# Reading a minibinder's interface with a DUF1731 protein

The target is a DUF1731 domain-containing protein from Nitrospina sp., and the sequence here may be just one domain of it.

Target sequence: MGLRDLSDLLLYSQKVSAEKICKNGFEFKYPKLEEAFKEVCEHSYHEIKIEQWVPQSINKTFAFFKEAKNLEKLTPDFLKFKILSQSTPEIQNGTKFTYRLSLHGIPVTWKSKISDWKPVSKFSDIQIKGPYSHWYHTHKFEEKNGGTLIKDHVVYKVPFGLLGDLIVGKWIKKDLETIFSYRTKTIDTLMNN

The starting design is a helical minibinder of 63 residues: LEELLRELRKKTPMQIFRIAVVVQQEVDDLKEEGLEGTEEVNELEELVRFILVVAAQEAARAQ

Backbone model:
Amino acid sequence: MGLRDLSDLLLYSQKVSAEKICKNGFEFKYPKLEEAFKEVCEHSYHEIKIEQWVPQSINKTFAFFKEAKNLEKLTPDFLKFKILSQSTPEIQNGTKFTYRLSLHGIPVTWKSKISDWKPVSKFSDIQIKGPYSHWYHTHKFEEKNGGTLIKDHVVYKVPFGLLGDLIVGKWIKKDLETIFSYRTKTIDTLMNN
Amino acid sequence: LEELLRELRKKTPMQIFRIAVVVQQEVDDLKEEGLEGTEEVNELEELVRFILVVAAQEAARAQ
């Protein structure tokens, strides 16, 4: 279990990173802690995969996601999500966004960049600076059964590596499940017309 | 420092963790401005480590 053991380890070695511990074969006095580190290191990134069908053409579906104000609609109110800036008047490859949001009452600024821009089939939202150490969200759109299949694929890493995963990893996963559940319901509401 | 500890302990482990992330963003910003190695950046890095220790301690108590 080992949060206390990890806290003690951090106090002893203020410059030792969780990644360094895992790669160097650190000899632990506590074999249970070593097993926990190895398990977390083998799953150092996290994934979210969601598919959702909407009864709208691929062109209308992509146009919805192309408009930044619609992205604000897809986030729960408790995040207090606001787009502060958009670097180009129309979204294109390389367009940068700055967002403001509240994570558990802590105000956070998030900067992202649009990549892999391929209208009307695909684009990605990559974190430049924000609340994760890695965030890569790919949106794919496919024509299917007279509508559009929306595919979301997120790859993320919790800040501070192994320590972050152990302190808050499950909590962050639960938060993201809530956020994406809201997104799914909101898309259904807005696009089933 | 003791005042900071008292304020941090009023918060949940997730809130404490998020504060550490925000301070780390400031560290990263200062490094991009060419200020890596300055006393200010070093002090902020120590602050991040302190906050993370508190977060880990409070998370352990919640178990």

The site is largely hydrophobic. On one side, the target's Phe160 loop leads into a helical stretch bearing Ile167, Val168 and Trp171. On the other lie its Leu103, His104, Ile106 and Lys129. The binder lays helix 2 across this surface, while helix 3 meets Phe160, Ile167 and the target's Leu10 and Leu11.

Every structure and outcome here comes from computation, with nothing measured in an assay. Each mutant is made from, and compared with, the best design so far.

## The Phe160 patch and its surroundings

How does F17N affect the binder's recognition of the target? Predicted recognition suffers badly. The binder's Phe17, on helix 2, nestles among the target's Val158, Pro159, Phe160, Gly164 and Val168. With asparagine, the binder cannot be placed reliably. A small polar amide probably leaves this greasy hollow underfilled, with few partners for hydrogen bonding.

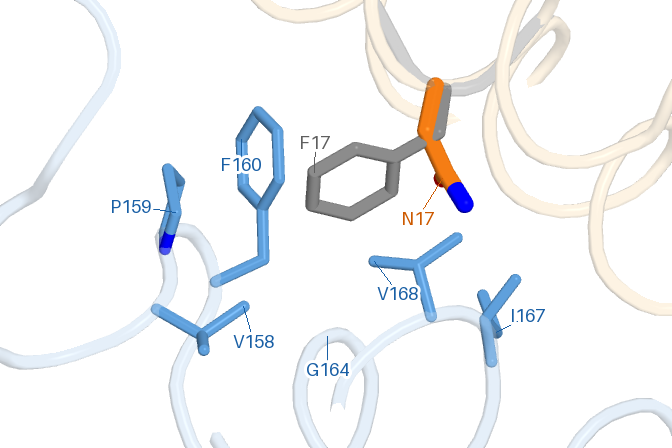
F17N laid onto the earlier pose near the target's Pro159, Phe160 and Val168, with the old side chain gray, the new one orange and target residues blue. These views use one predicted model apiece and draw its polar contacts as dashes; the text follows the consensus of the predictions, so the two can differ.

What is the effect of R49L on affinity? None is discernible in the prediction. The binder's Arg49, on helix 3, has no lasting partner on the target. Leucine reaches the target's Ser13 and Ser17 as the binder settles differently, but small polar serines may offer it little to bury. Arg49 stays.

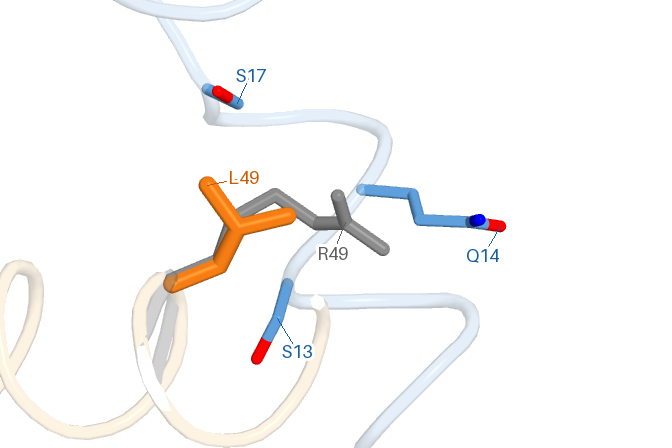
R49L near the target's Ser13, Gln14 and Ser17, with the old binder laid onto the new pose.

Does the A55Q mutant lose affinity? Yes, it is predicted to. The binder's Ala55, on helix 3, rests against the target's Ile167, and the mutant has no dependable binding arrangement. A long side chain with a polar tip seems a poor match for that hydrocarbon surface.

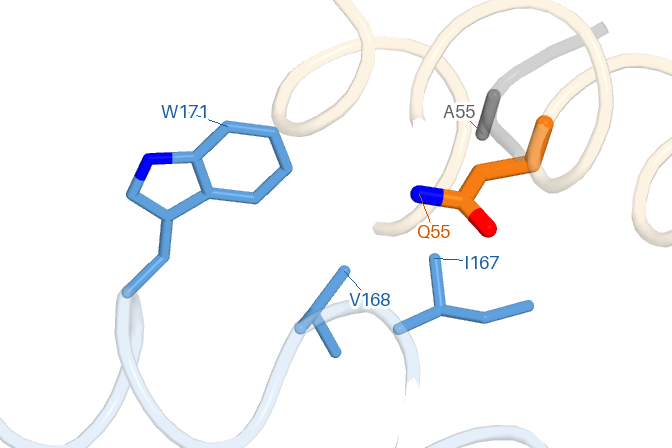
A55Q beside the target's Ile167, Val168 and Trp171.

Does L52R make the binder stickier? No, it is modelled as far less sticky. The binder's Leu52, also on helix 3, lies against the target's Phe160 and Leu163. With arginine, the complex becomes uncertain, plausibly because a charge must give up its water to sit among nonpolar neighbours.

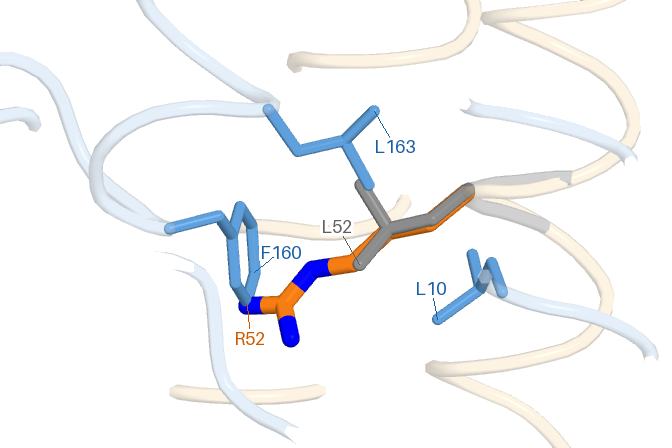
L52R laid onto the earlier pose near the target's Leu10, Phe160 and Leu163.

Is binding increased, decreased or unchanged by F17R? Predicted binding is sharply decreased, and no convincing complex emerges. Arginine has the bulk that asparagine lacks, so size alone seems insufficient in the hollow by the target's Phe160 and Val168. Neither polar replacement offers phenylalanine's flat, nonpolar face.

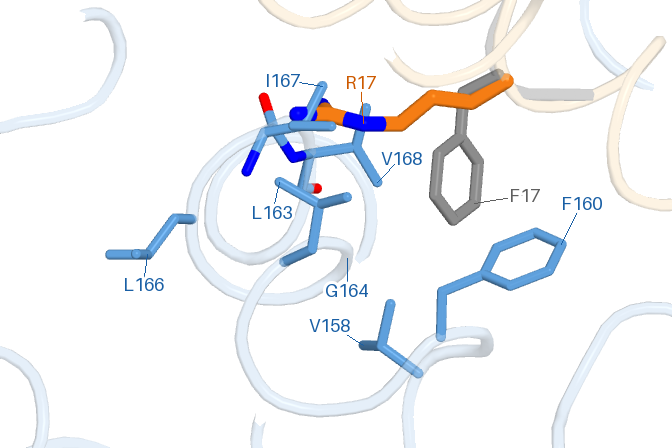
F17R laid onto the earlier pose near the target's Phe160, Leu163, Ile167 and Val168.

What do F17M and D29F together do to the interaction? They loosen it greatly in the prediction, leaving the binder's position unresolved. Methionine keeps binder position 17 hydrophobic but gives up the ring. Further along helix 2, phenylalanine cannot make Asp29's salt bridge to the target's Lys129. Either change, or both, could be responsible.

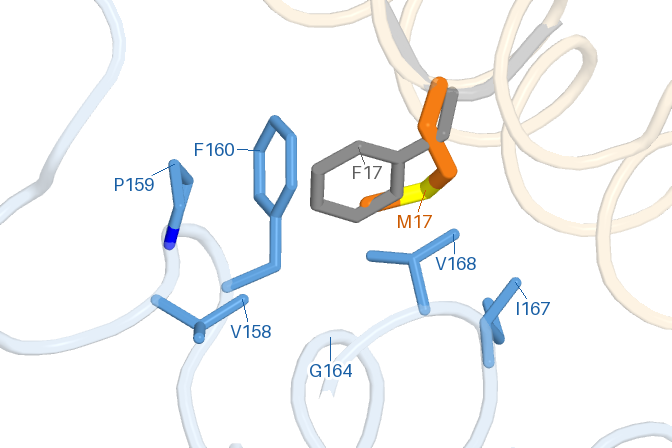
F17M laid onto the earlier pose near the target's Pro159, Phe160 and Val168.

How does recognition fare with M14F and V48L? It is predicted to suffer heavily. The binder's Met14, on helix 2, fits among the target's His104, Val168, Trp171 and Ile172, while its Val48, on helix 3, touches Phe160. The mutant finds no trustworthy fit. Both replacements are hydrophobic but bulkier, so crowding at either place is plausible.

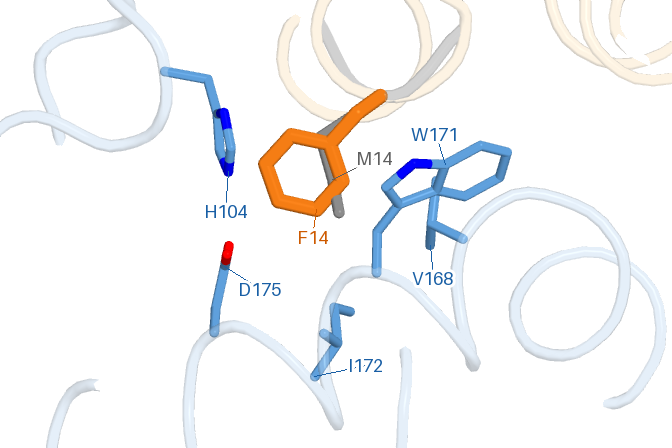
M14F among the target's His104, Val168, Trp171 and Ile172.

What effect do R18S and A20M have on affinity? Computed affinity decreases. On helix 2, the binder's Arg18 lies along the target's Leu103 and Ile106 and hydrogen-bonds to its Pro131 backbone, while the binder's Ala20 abuts Phe160. The mutant's placement is unclear. Serine may be too short, or methionine too large. The starting design remains the best design so far.

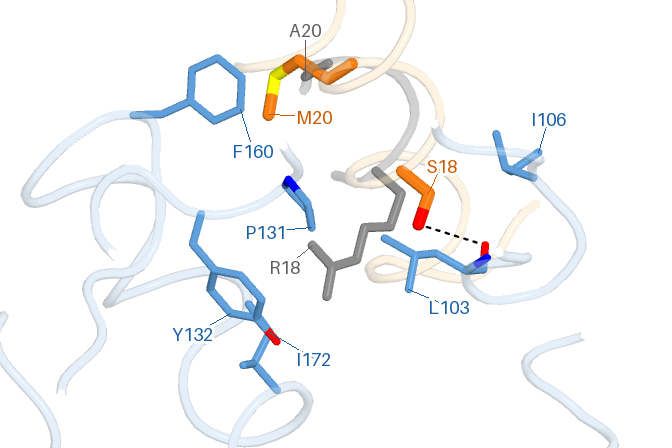
R18S and A20M near the target's Leu103, Ile106, Pro131 and Phe160.

## Helix 2 along Lys129 and His104

Does the Q25M mutant lose affinity? No, it gains predicted affinity. The binder's Gln25 hydrogen-bonds to the backbone of the target's Gly130. Methionine instead lies against Lys129 and Gly130, with a backbone hydrogen bond to Lys129. Lysine's stem is hydrocarbon, so a flexible nonpolar neighbour may suit it.

Elsewhere, the binder's Ala60 reaches the target's Leu3, while its Arg18 loses the bond to Pro131 and its Leu52 leaves Leu163. Q25M is carried forward.

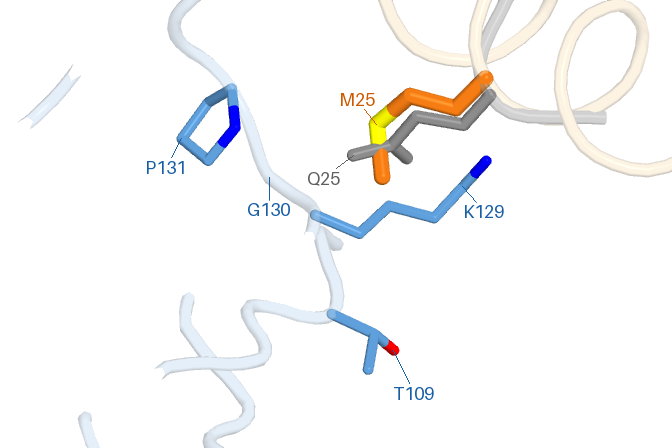
Q25M beside the target's Lys129, Gly130 and Pro131.

Does Q15M make the binder stickier? No, it is modelled as about equally sticky. The binder's Gln15 both touches the target's His104 and hydrogen-bonds to its backbone. Methionine keeps the touch without the bond, and the binder's Ala59 picks up the target's Trp171. The bond thus looks dispensable, or its loss is offset. Gln15 stays.

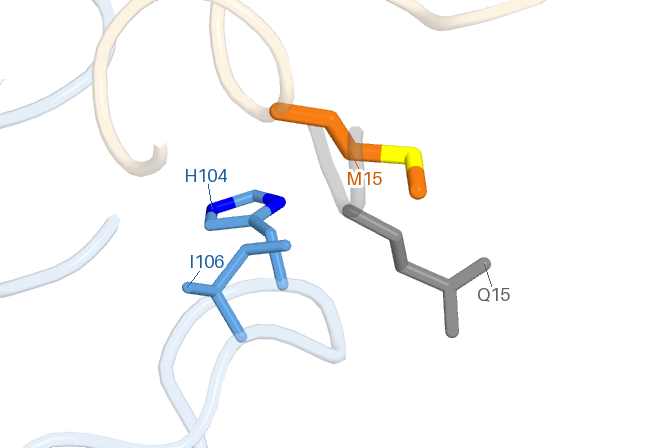
Q15M near the target's His104 and Ile106.

Do Q15H and V21H increase binding, decrease it or leave it unchanged? They decrease predicted binding. The binder's His15 trades the target's His104 for Ile106. Its His21 keeps valine's neighbours, the target's Pro131, Pro159 and Phe160, but brings a polar ring among them.

The binder also moves. Its Arg18 regains the Pro131 bond but leaves Leu103, its Ile19 leaves Ile106, and its Met25 leaves Gly130. The cost cannot be assigned to either histidine alone.

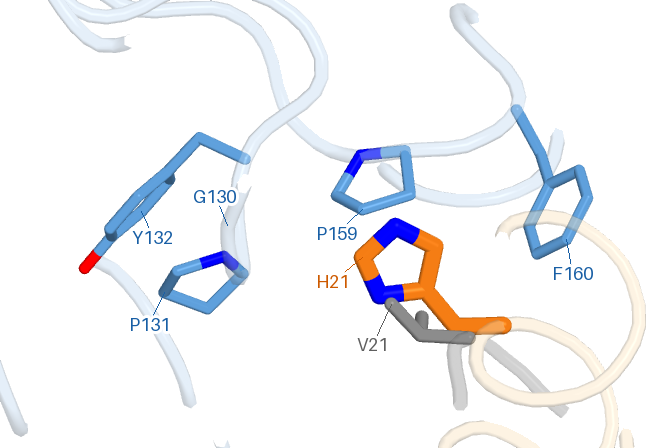
V21H near the target's Pro131, Pro159 and Phe160.

## Ile167 and the His104 loop

What does A55V do to the interaction? It tightens the predicted interaction. The binder's Val55 meets the target's Ile167, as alanine does, but offers more nonpolar surface. Given glutamine's result, the position appears to reward compact hydrophobic bulk. The binder's Ala59 also reaches the target's Trp171, and its Phe17 exchanges Val158 and Gly164 for Ile172. Val55 joins Met25 in the best design so far.

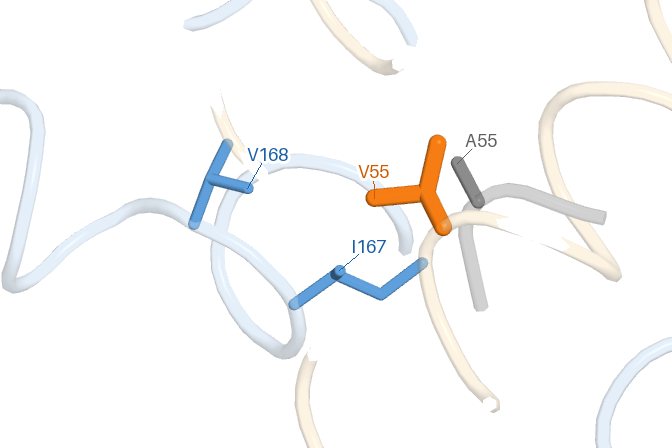
A55V beside the target's Ile167 and Val168.

How does Q15F affect recognition? Recognition suffers in the prediction. The binder's Phe15 gives up both the hydrogen bond and the contact with the target's His104, leaning on Ile106 instead. A new contact between the binder's Val53 and the target's Leu10 does not make up the difference. Both rings tried here leave His104, whereas methionine stays, which suggests that a slender, flexible chain fits better.

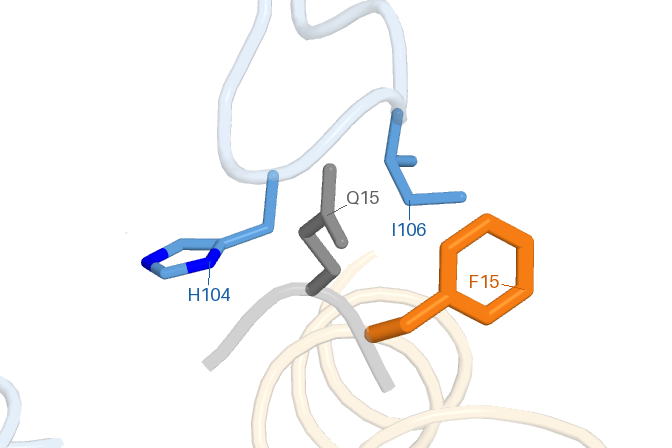
Q15F near the target's His104 and Ile106.

What is the effect of R18Y and Q57E on affinity? Predicted affinity increases. The binder's Tyr18 keeps arginine's contacts with the target's Leu103 and Ile106 and adds His104, perhaps because a broad ring covers this surface well. Binder position 57, on helix 3, stays clear of the target before and after. The binder's Val53 gains the target's Leu10, while its Val21 loses Pro159.

The contacts point toward tyrosine, but neither mutation is tested alone, and Glu57 could act through charge or helix stability. Both are carried forward.

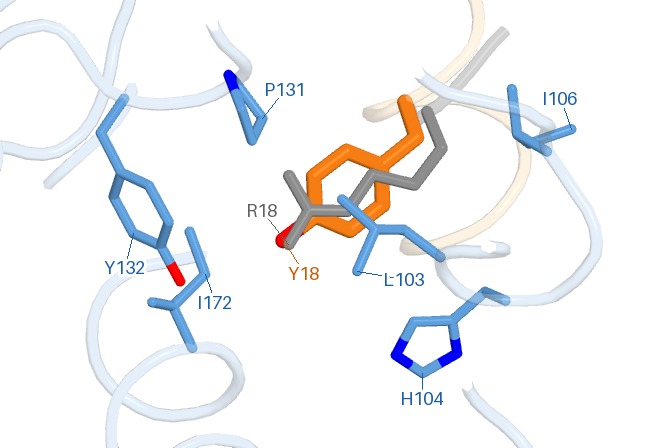
R18Y beside the target's Leu103, His104 and Ile106.

## Helix 2 and the edges of the interface

Does the mutant with N42D and A62L lose affinity? No, computed affinity is preserved. Binder position 42, on helix 3, does not engage the target as either residue. Near that helix's end, Ala62 touches the target's Trp171 and leucine does not, apparently at little cost. Neither mutation is kept.

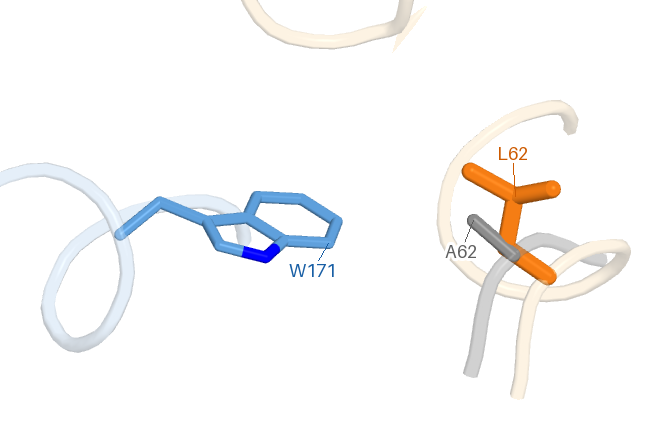
A62L near the target's Trp171.

Do Y18L and M25Q make the binder stickier? No, it is predicted to be far less sticky. The binder's Leu18 still touches the target's Leu103, His104 and Ile106, though with a smaller surface. Its Gln25 recovers the Gly130 hydrogen bond but gives up methionine's fit against the target's Val108, Lys129 and Gly130, and the backbone bond to Lys129.

Contacts elsewhere reshuffle: the binder's Arg49 bonds to the target's Gln14, for example, while its Val53 and Ala62 lose Leu10 and Trp171. The decline agrees with the earlier preference for Met25, but leucine's share is unknown.

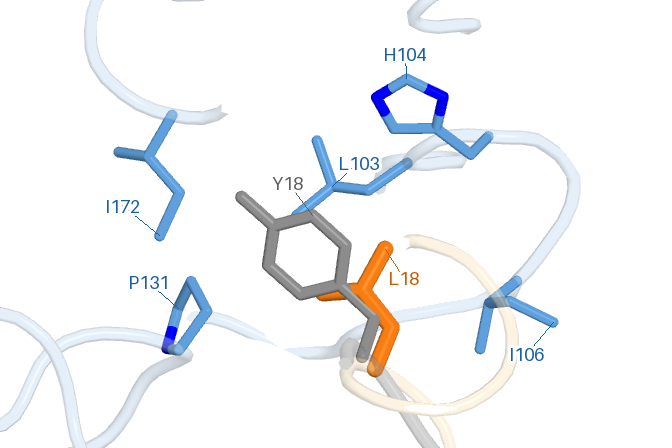
Y18L beside the target's Leu103, His104 and Ile106.

Is binding increased, decreased or unchanged by E32D? Predicted binding is essentially unchanged. The binder's Glu32, on helix 2, forms a salt bridge with the target's Lys129 in the starting design, but has no regular partner by now. The shorter aspartate finds none either, and the binder's Val53 slips from the target's Leu10 without evident cost. Glu32 stays.

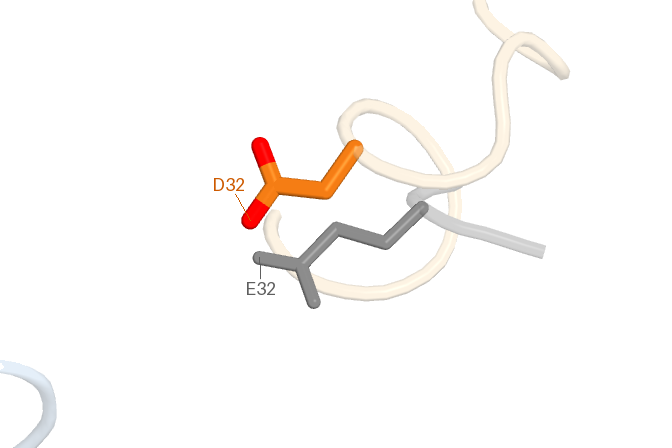
E32D, with no target residue close enough to be drawn.

What does A62L do to the interaction on its own? Nothing notable, as the modelled interaction holds. Binder position 62 again loses its touch on the target's Trp171, supporting the idea that this outlying contact matters little. Ala62 stays.

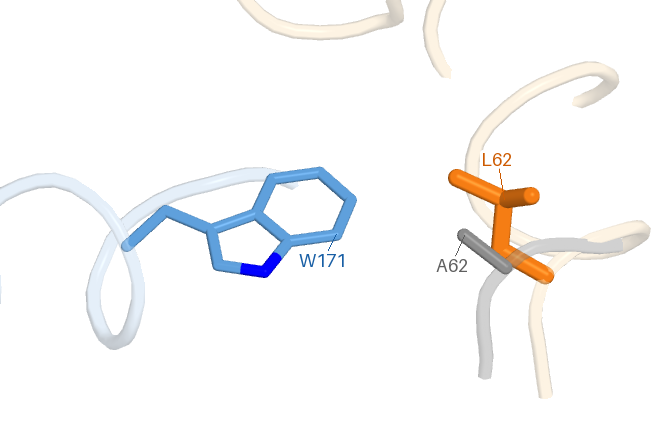
A62L near the target's Trp171.

## What this target wants

The best design overall carries R18Y, Q25M, A55V and Q57E. It is predicted to bind far better than the starting design, with a confidently modelled interface.

Final sequence: LEELLRELRKKTPMQIFYIAVVVQMEVDDLKEEGLEGTEEVNELEELVRFILVVVAEEAARAQ

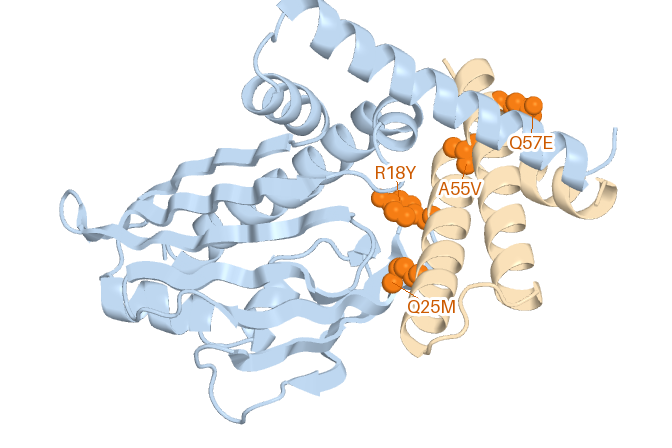
The whole final complex, with the target pale blue, the binder pale orange and side chains that differ from the start as orange spheres.

The predictions favor a closely fitted hydrophobic core: the binder's Phe17 between the target's Phe160 and Val168, its Leu52 against Phe160, and a compact valine at position 55 against Ile167. Along helix 2, they favor methionine at 25 beside the target's Lys129, and a flexible glutamine or methionine at 15 beside His104.

Tyr18 over the target's Leu103, His104 and Ile106 is favored too, though only tested alongside another mutation. Evidence from paired mutations likewise suggests keeping the binder's Met14, Ala20, Val21, Val48 and salt-bridging Asp29. Binder positions 32, 42, 49 and 62 tolerate the changes tried.

The predictions disfavor polar or charged side chains at binder positions 17, 52 and 55, and rings at 15. On this surface, nonpolar bulk appears to help only where its shape matches the space available.